# Designing a minibinder for an EfeO-type cupredoxin-like protein

The target is an EfeO-type cupredoxin-like domain-containing protein from an unclassified Bdellovibrio.

Target sequence: MKKIFIALVAILNLQIAYAKDKPQTISLSVTENGFEPSEIKVKPGTHVILKVTRKTDQTCATEIQIKEKKIKQKLDKDKVATVDIGTLQKGDIRFACGMDMISGHIIAE

Starting binder: DEEEIIYYDEFRNKDGIYYIAFRLGDDYYIFAYKYEDGEYEYMFIALKDEKLFLRYIRRLEKLQ

Folding the sequences together gives this model.
């Protein structure tokens, strides 16, 4: 009976570990007002995937860049671009248009 | 109708990107360029709304 209890505790711990690895998908739009939302809050250790859609030609954001991750991604109008930014540690990750005129932040806190 | 470029302002950010803001007729433009890896990269933004143009100008002023 004691061996059965040890095995059940080990199984529960494995299930908790798997639940913590699920990526969080966050939708991001480019409008004439800039990036919407321009501030995104997540927990440290979150794997973040951005789904970015440019809705206007009246923007510098024909490209999104995240310099800290060496990411540049073309944004075609009305098409969803998927940007995997990986697992974020505590901090502030800035994203911007290709010529750095408009920006936003992902804050892991 | 022959329209003239009307210079508005210019800016440079800390990373060496240059911006030239100007008007042409009823439209507003920002030309951005940088030198990177032996080549120039550039972008041209045409804006129809003065309030939107001025919002870009205010952002560029903060980047200097």
């Amino acid at each position: 009976m004691k061996k059965i209890f040890i095995a059940l505790v080990a199984i529960l711990n494995l299930q908790i570990a798997y639940a913590k690895d699920k990526p969080q998908t966050i939708s991001l739009s480019v409008t004439e007002n800039g990036f919407e939302p321009s501030e995104i809050k997540v927990k440290p250790g979150t794997h973040v995937i951005l789904k970015v859609t440019r809705k206007t030609d009246q923007t510098c954001a024909t490209e999104i860049q995240i310099k800290e991750k060496k990411i540049k991604q073309k944004l075609d109008k009305d098409k969803v671009a998927t940007v995997d930014i990986g697992t974020l540690q505590k901090g502030d990750i800035r994203f911007a248009c290709g010529m750095d005129m408009i920006s936003g932040h992902i804050i892991a806190e | 109708d022959e329209e003239e470029i009307i210079y508005y302002d210019e800016f440079r950010n800390k990373d060496g990107i240059y911006y030239i803001a100007f008007r042409l007729g009823d439209d507003y433009y920002i030309f951005a360029y940088k030198y990177e890896d032996g080549e120039y990269e550039y972008m041209f933004i045409a804006l129809k709304d003065e309030k939107l143009f001025l919002r870009y100008i205010r952002r560029l002023e903060k980047l200097q």

Nothing here is measured in a laboratory: every structure and outcome is a computed prediction.

## I30V, K34L and E41M

Would this variant bind less well than the incumbent, the best design so far? Yes, far less well, by prediction. The binder's K34, on strand 3, packs against target M99, while I30 and E41 only graze the target. None of their replacements keeps a steady contact. Binder I17 and A32 also lose M99 as other residues pick it up, suggesting an unfavorable shift of the sheet.

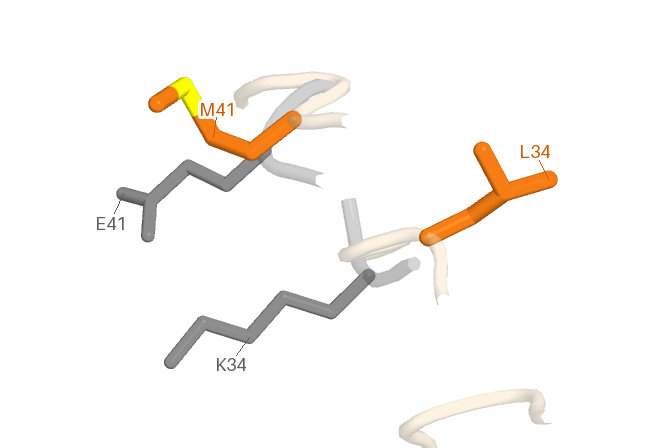
K34L and E41M, with the old binder overlaid on the new pose and no target residue near enough to draw; close-ups show old side chains gray, new ones orange and target residues blue. Each close-up shows one of several predicted models, with close polar atoms joined by dashes; the text goes by what most predictions agree on, which may be fewer bonds.

## Y19M, M43A, I45W and K48T

Would this variant bind more weakly or more strongly? Much more weakly, the prediction says. On binder strand 2, M19 still touches target M101 but lacks tyrosine's hydroxyl and its hydrogen bond to the target's M99 backbone. On strand 4, the small A43 hardly reaches target C60 and M99. The bulky W45 adds contact with target Q58, and T48 keeps a backbone bond to it, apparently without making up the loss.

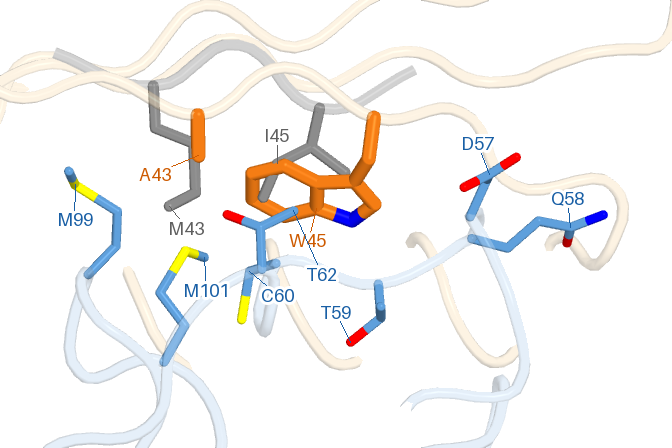
I45W and M43A beside target Q58, T59, C60, M99 and M101.

## Y19M, R55V and L60I

With only these replacements, would binding stay the same? No, it is expected to fall sharply. In the incumbent, Y19 bonds to the target's M99 backbone, while on the helix R55 bonds to target E32 and N33 and L60 packs against target M101. The variant has no reliable pose, but methionine and valine cannot supply those side-chain hydrogen bonds, a plausible cause.

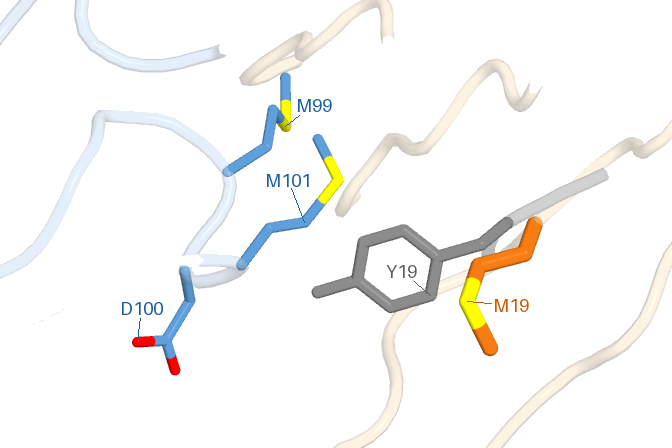
Y19M, overlaid on the incumbent's pose, near target M99, D100 and M101.

## E41D, Y56P and L60F

Would these replacements leave a poorer binder? Yes, a far poorer one in the model, with no trustworthy pose. The binder's Y56 bonds to the target's C60 backbone and lies against C60, M101 and I102. Proline removes that ring and tends to break helices. It is a likely culprit, although the shorter D41 and bulkier F60 may contribute.

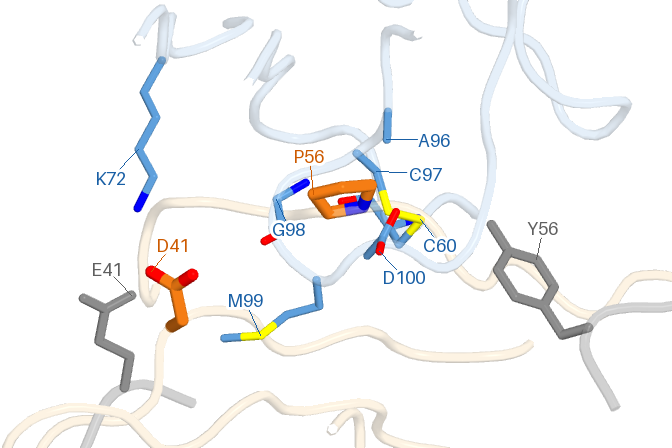
Y56P and E41D, overlaid on the incumbent's pose, with target C60, K72 and M99 among the residues drawn.

## D15Q, I30M, A46Q and L52Q

Is weaker or stronger binding expected here? Weaker, most likely. The binder's loop residue 15 gives up a salt bridge with target K67, and M30 gains packing on target M101. Q46, like the alanine, only brushes target Q58. On the helix, Q52 trades leucine's packing on target E32 for bonds to the E32 and Q58 backbones. Binder L47 loses its packing on Q58 and K48 its backbone bond there, which may outweigh the gains.

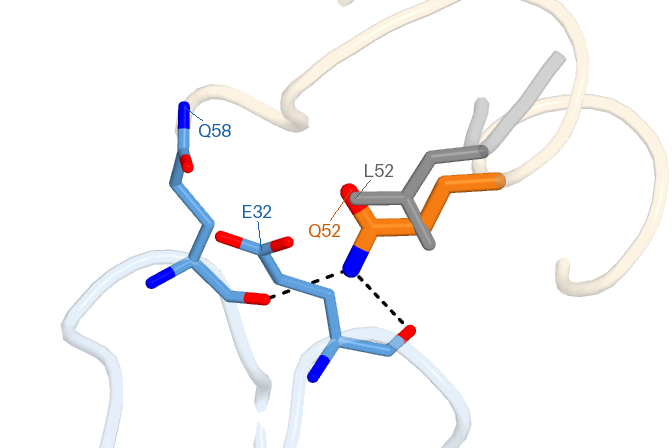
L52Q beside target E32 and Q58.

## K34I, K48R and Y56R

If only these residues differed, would binding hold steady? No, a large drop is predicted, and the pose becomes uncertain. The incumbent's K34 rests on target M99, and its loop residue K48 holds target Q58. Arginine is a mild change at 48, but at 56 it would put a charge against target C60, M101 and I102, a largely nonpolar patch that probably prefers the ring.

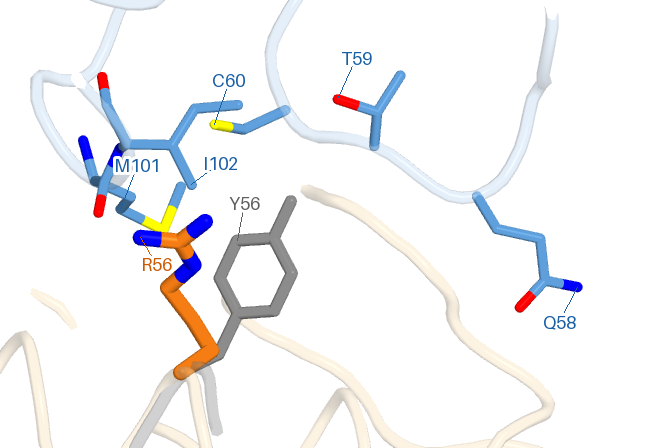
Y56R, overlaid on the incumbent's pose, near target C60, M101 and I102.

## Y19E, A32R, I45V and Y56H

Would this variant bind less well than the incumbent? Yes, far less well according to the model, which cannot place it with confidence. All four original side chains pack against target M99 or M101. The replacements bring charges to binder positions 19 and 32 and shorten 45 and 56, probably a poor match for that greasy surface.

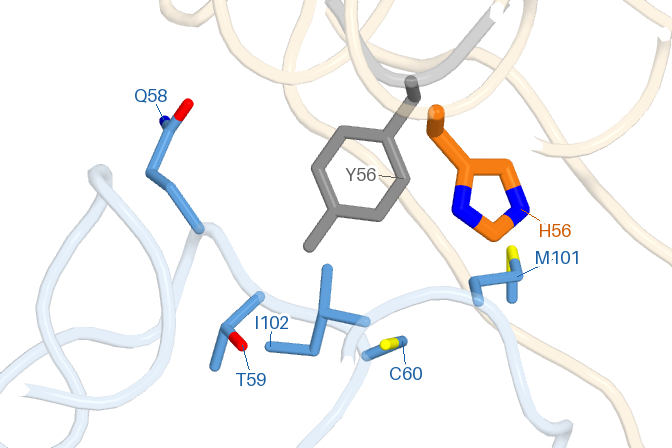
Y56H, overlaid on the incumbent's pose, near target C60, M101 and I102.

## N13S, L47W and L63F

Would binding weaken or strengthen? It is predicted to weaken greatly, with no dependable pose. Binder N13, on strand 1, and L63, on the helix, only skim target D100, while L47 packs against target Q58. The larger aromatic groups might crowd the interface or the binder's own fold, but the contacts do not settle this.

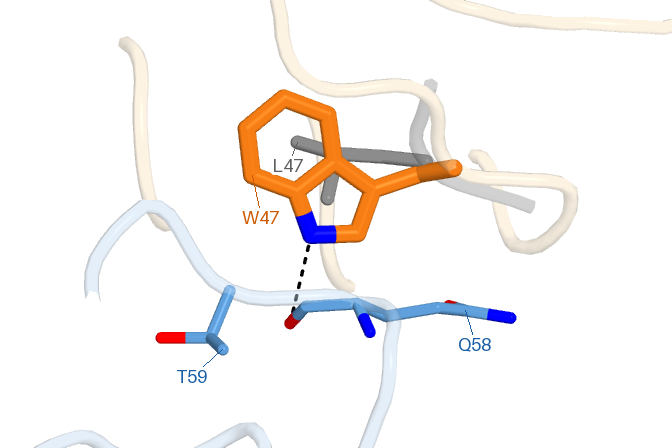
L47W with target Q58 and T59.

## N13K, I45T, L47S and K48L

Would binding survive these replacements unchanged? No, the model has it falling steeply and finds no convincing pose. The binder's I45, L47 and K48 cover target Q58, T59, C60 and M101, whereas N13 is peripheral. Smaller, polar side chains at 45 and 47 plausibly strip away packing along strand 4.

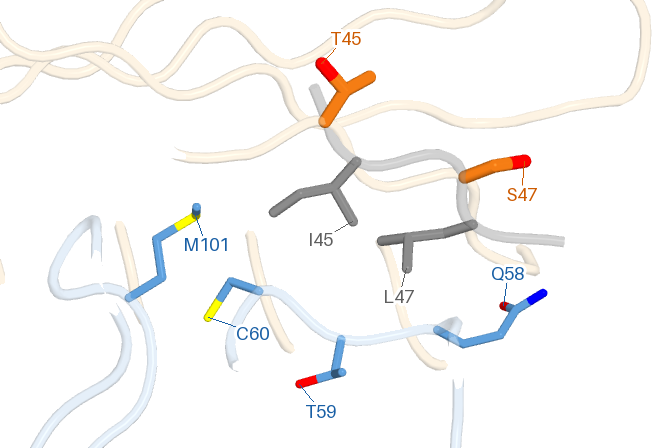
I45T and L47S, overlaid on the incumbent's pose, near target Q58, T59, C60 and M101.

## K48Y, R55L, R59L and L60Y

Would this variant be the lesser binder? Yes, by a wide predicted margin, and its pose is unresolved. Leucines would remove binder R55's hydrogen bonds to target E32 and N33 and shorten R59's reach toward target I102. Tyrosines add bulk where the binder meets target Q58 and M101. Any of these could contribute.

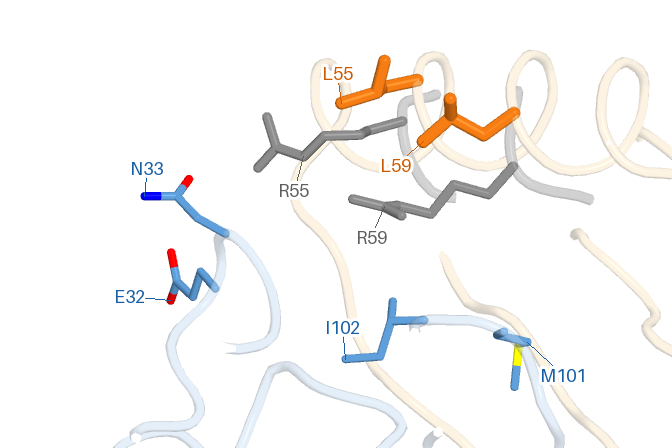
R59L and R55L, overlaid on the incumbent's pose, near target E32, N33, M101 and I102.

## Y42F, I45L and R58E

Would binding be weaker or stronger? Probably neither; it is modelled as roughly equal, so the incumbent stays. Binder L45 keeps isoleucine's packing on target T59 and C60 but loses M101, which binder I30 takes up. Binder positions 42 and 58 have little or no target contact, which may explain their tolerance.

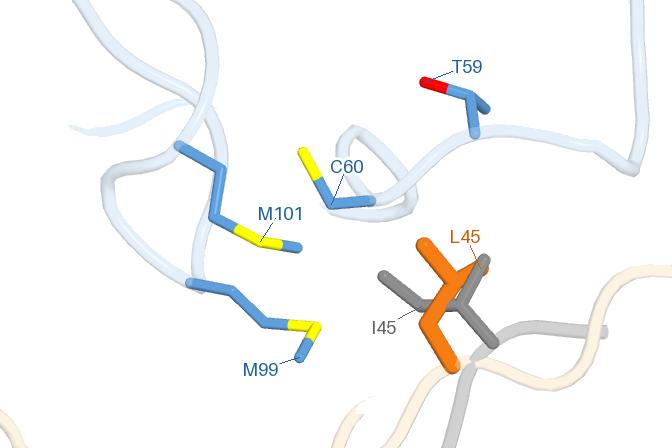
I45L beside target T59, C60, M99 and M101.

## Y56Q, L60G and L63A

With just these differences, would binding remain the same? No, it is computed to decrease greatly, leaving no credible pose. All three replacements shrink side chains on the binder's helix, including the two that cover target M101. Glycine may also loosen the helix. Lost nonpolar packing is a reasonable inference.

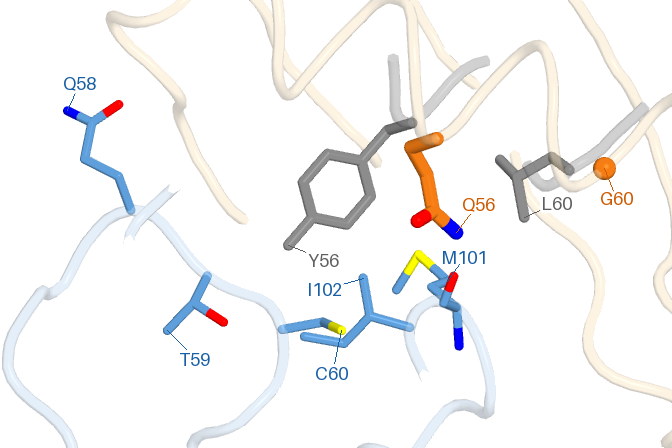
Y56Q and L60G, overlaid on the incumbent's pose, near target C60, M101 and I102.

## N13S, I45L and K48N

Would this variant bind less well than the incumbent? No, it is predicted to bind better, and all three replacements carry forward. Binder S13 gives up a faint contact with target D100. L45 packs on target T59, C60 and now M99, while binder I30 settles against M99 and M101. N48 keeps the backbone bond to target Q58.

Redistributed packing around the methionines may help, but no replacement can be credited alone: I45L has already appeared in a neutral variant, and N13S in a much poorer one.

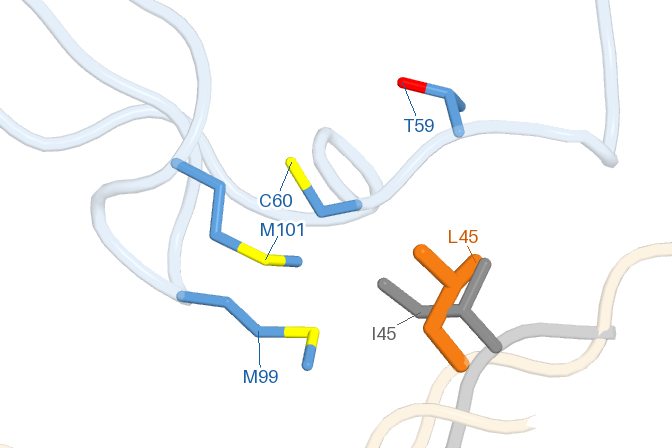
I45L beside target T59, C60, M99 and M101.

## D15K, D26K, A46P and L60I

Would this variant bind more weakly than the new incumbent, or more strongly? More strongly, by prediction, so it takes over with all four replacements. The binder's D15 sits near the like-charged target D100; K15 forms a salt bridge with it, though it also approaches target R94. Binder P46 gains a hydrogen bond to target Q58 through its backbone carbonyl, and K34 bonds to the target's G98 backbone.

Binder I60 preserves packing on target M101, and K26 has no steady contact. The new polar pairings are plausible contributors, though none is tested alone.

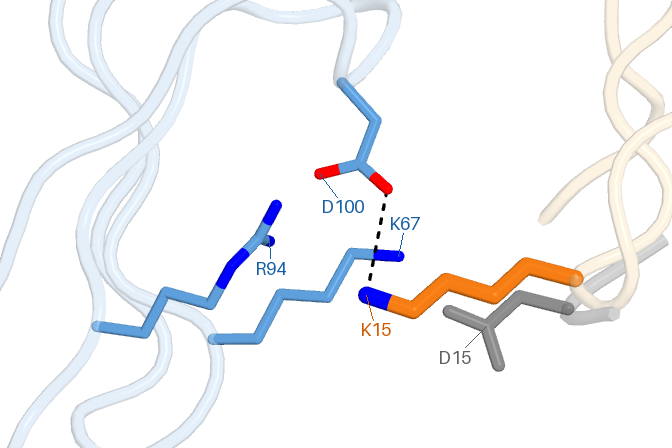
D15K with target K67, R94 and D100.

## I6V, D9G and D27T

If these were the only differences, would binding stay the same? Yes, about the same in the model, and the incumbent stays. These positions on binder strands 1 and 3 have no steady target contact before or after. Binder L45 gains packing on target M101 without an evident benefit.

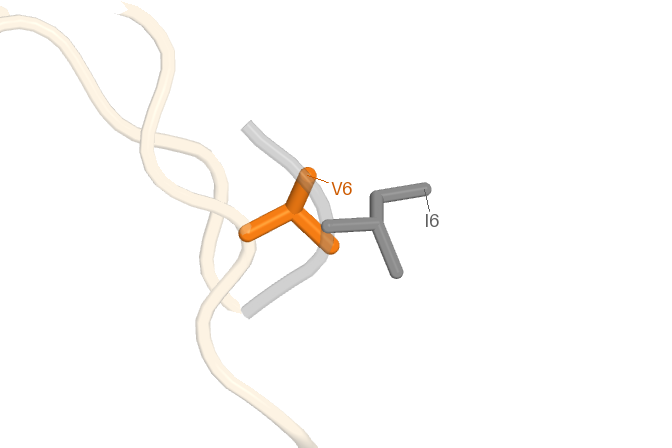
I6V, with no target residue near enough to draw.

## E3N, D9G and Y42F

Would this variant bind less well? No, about as well, as predicted, and its replacements are not kept. Binder positions 3 and 9 stay clear of the target, and 42 only grazes target M99 with either ring, so its hydroxyl appears dispensable.

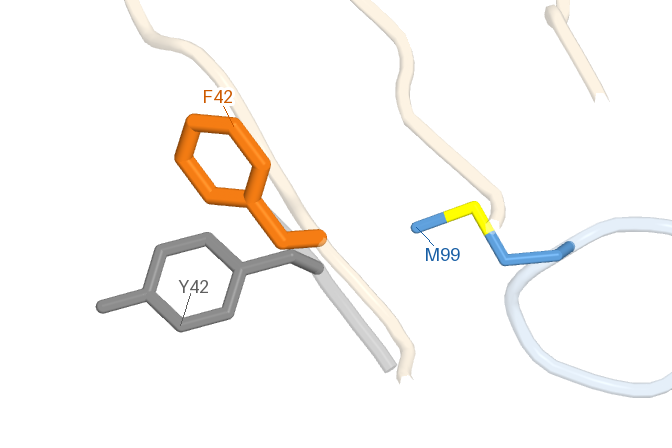
Y42F beside target M99.

## What this target wants

The best design carries N13S, D15K, D26K, I45L, A46P, K48N and L60I. It is predicted to bind better than the start, with a confidently modelled interface.

Final binder: DEEEIIYYDEFRSKKGIYYIAFRLGKDYYIFAYKYEDGEYEYMFLPLNDEKLFLRYIRRIEKLQ

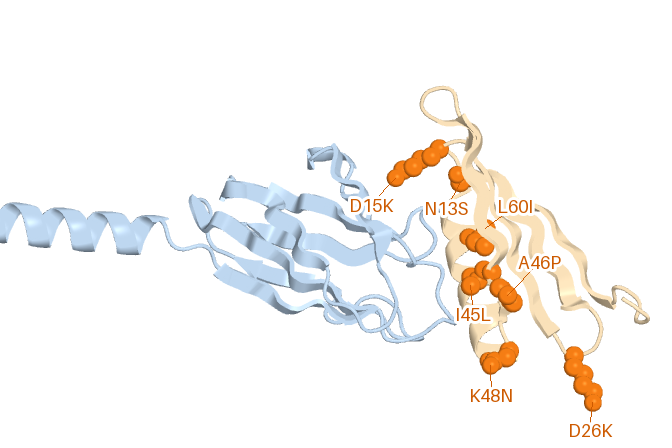
The final complex, with the target pale blue, the binder pale orange and side chains that differ from the start as orange spheres.

The predictions favor nonpolar cover for target C60, M99, M101 and I102. The binder supplies it with I17, I30, A32, M43 and aliphatic side chains at 45 and 60, where either leucine or isoleucine can serve. Tyrosines at binder 19 and 56 combine packing with hydrogen bonds to the target backbone, and every variant replacing either fares far worse.

Around that patch, the predictions favor polar partners. Binder P46 and N48 bond to target Q58 through their backbones, with L47 packed alongside. Binder R55 reaches target E32 and N33, R59 reaches N33 and I102, and K34 meets G98 and M99. Salt bridges join binder K15 to target D100, binder E36 to target K67 and K72, and binder E41 to K72.

The predictions argue against charges or much smaller side chains over the methionines, proline or glycine on the helix's binding face, and nonpolar replacements for K34 or R55. Because every variant combines replacements, these preferences remain inferences about individual positions.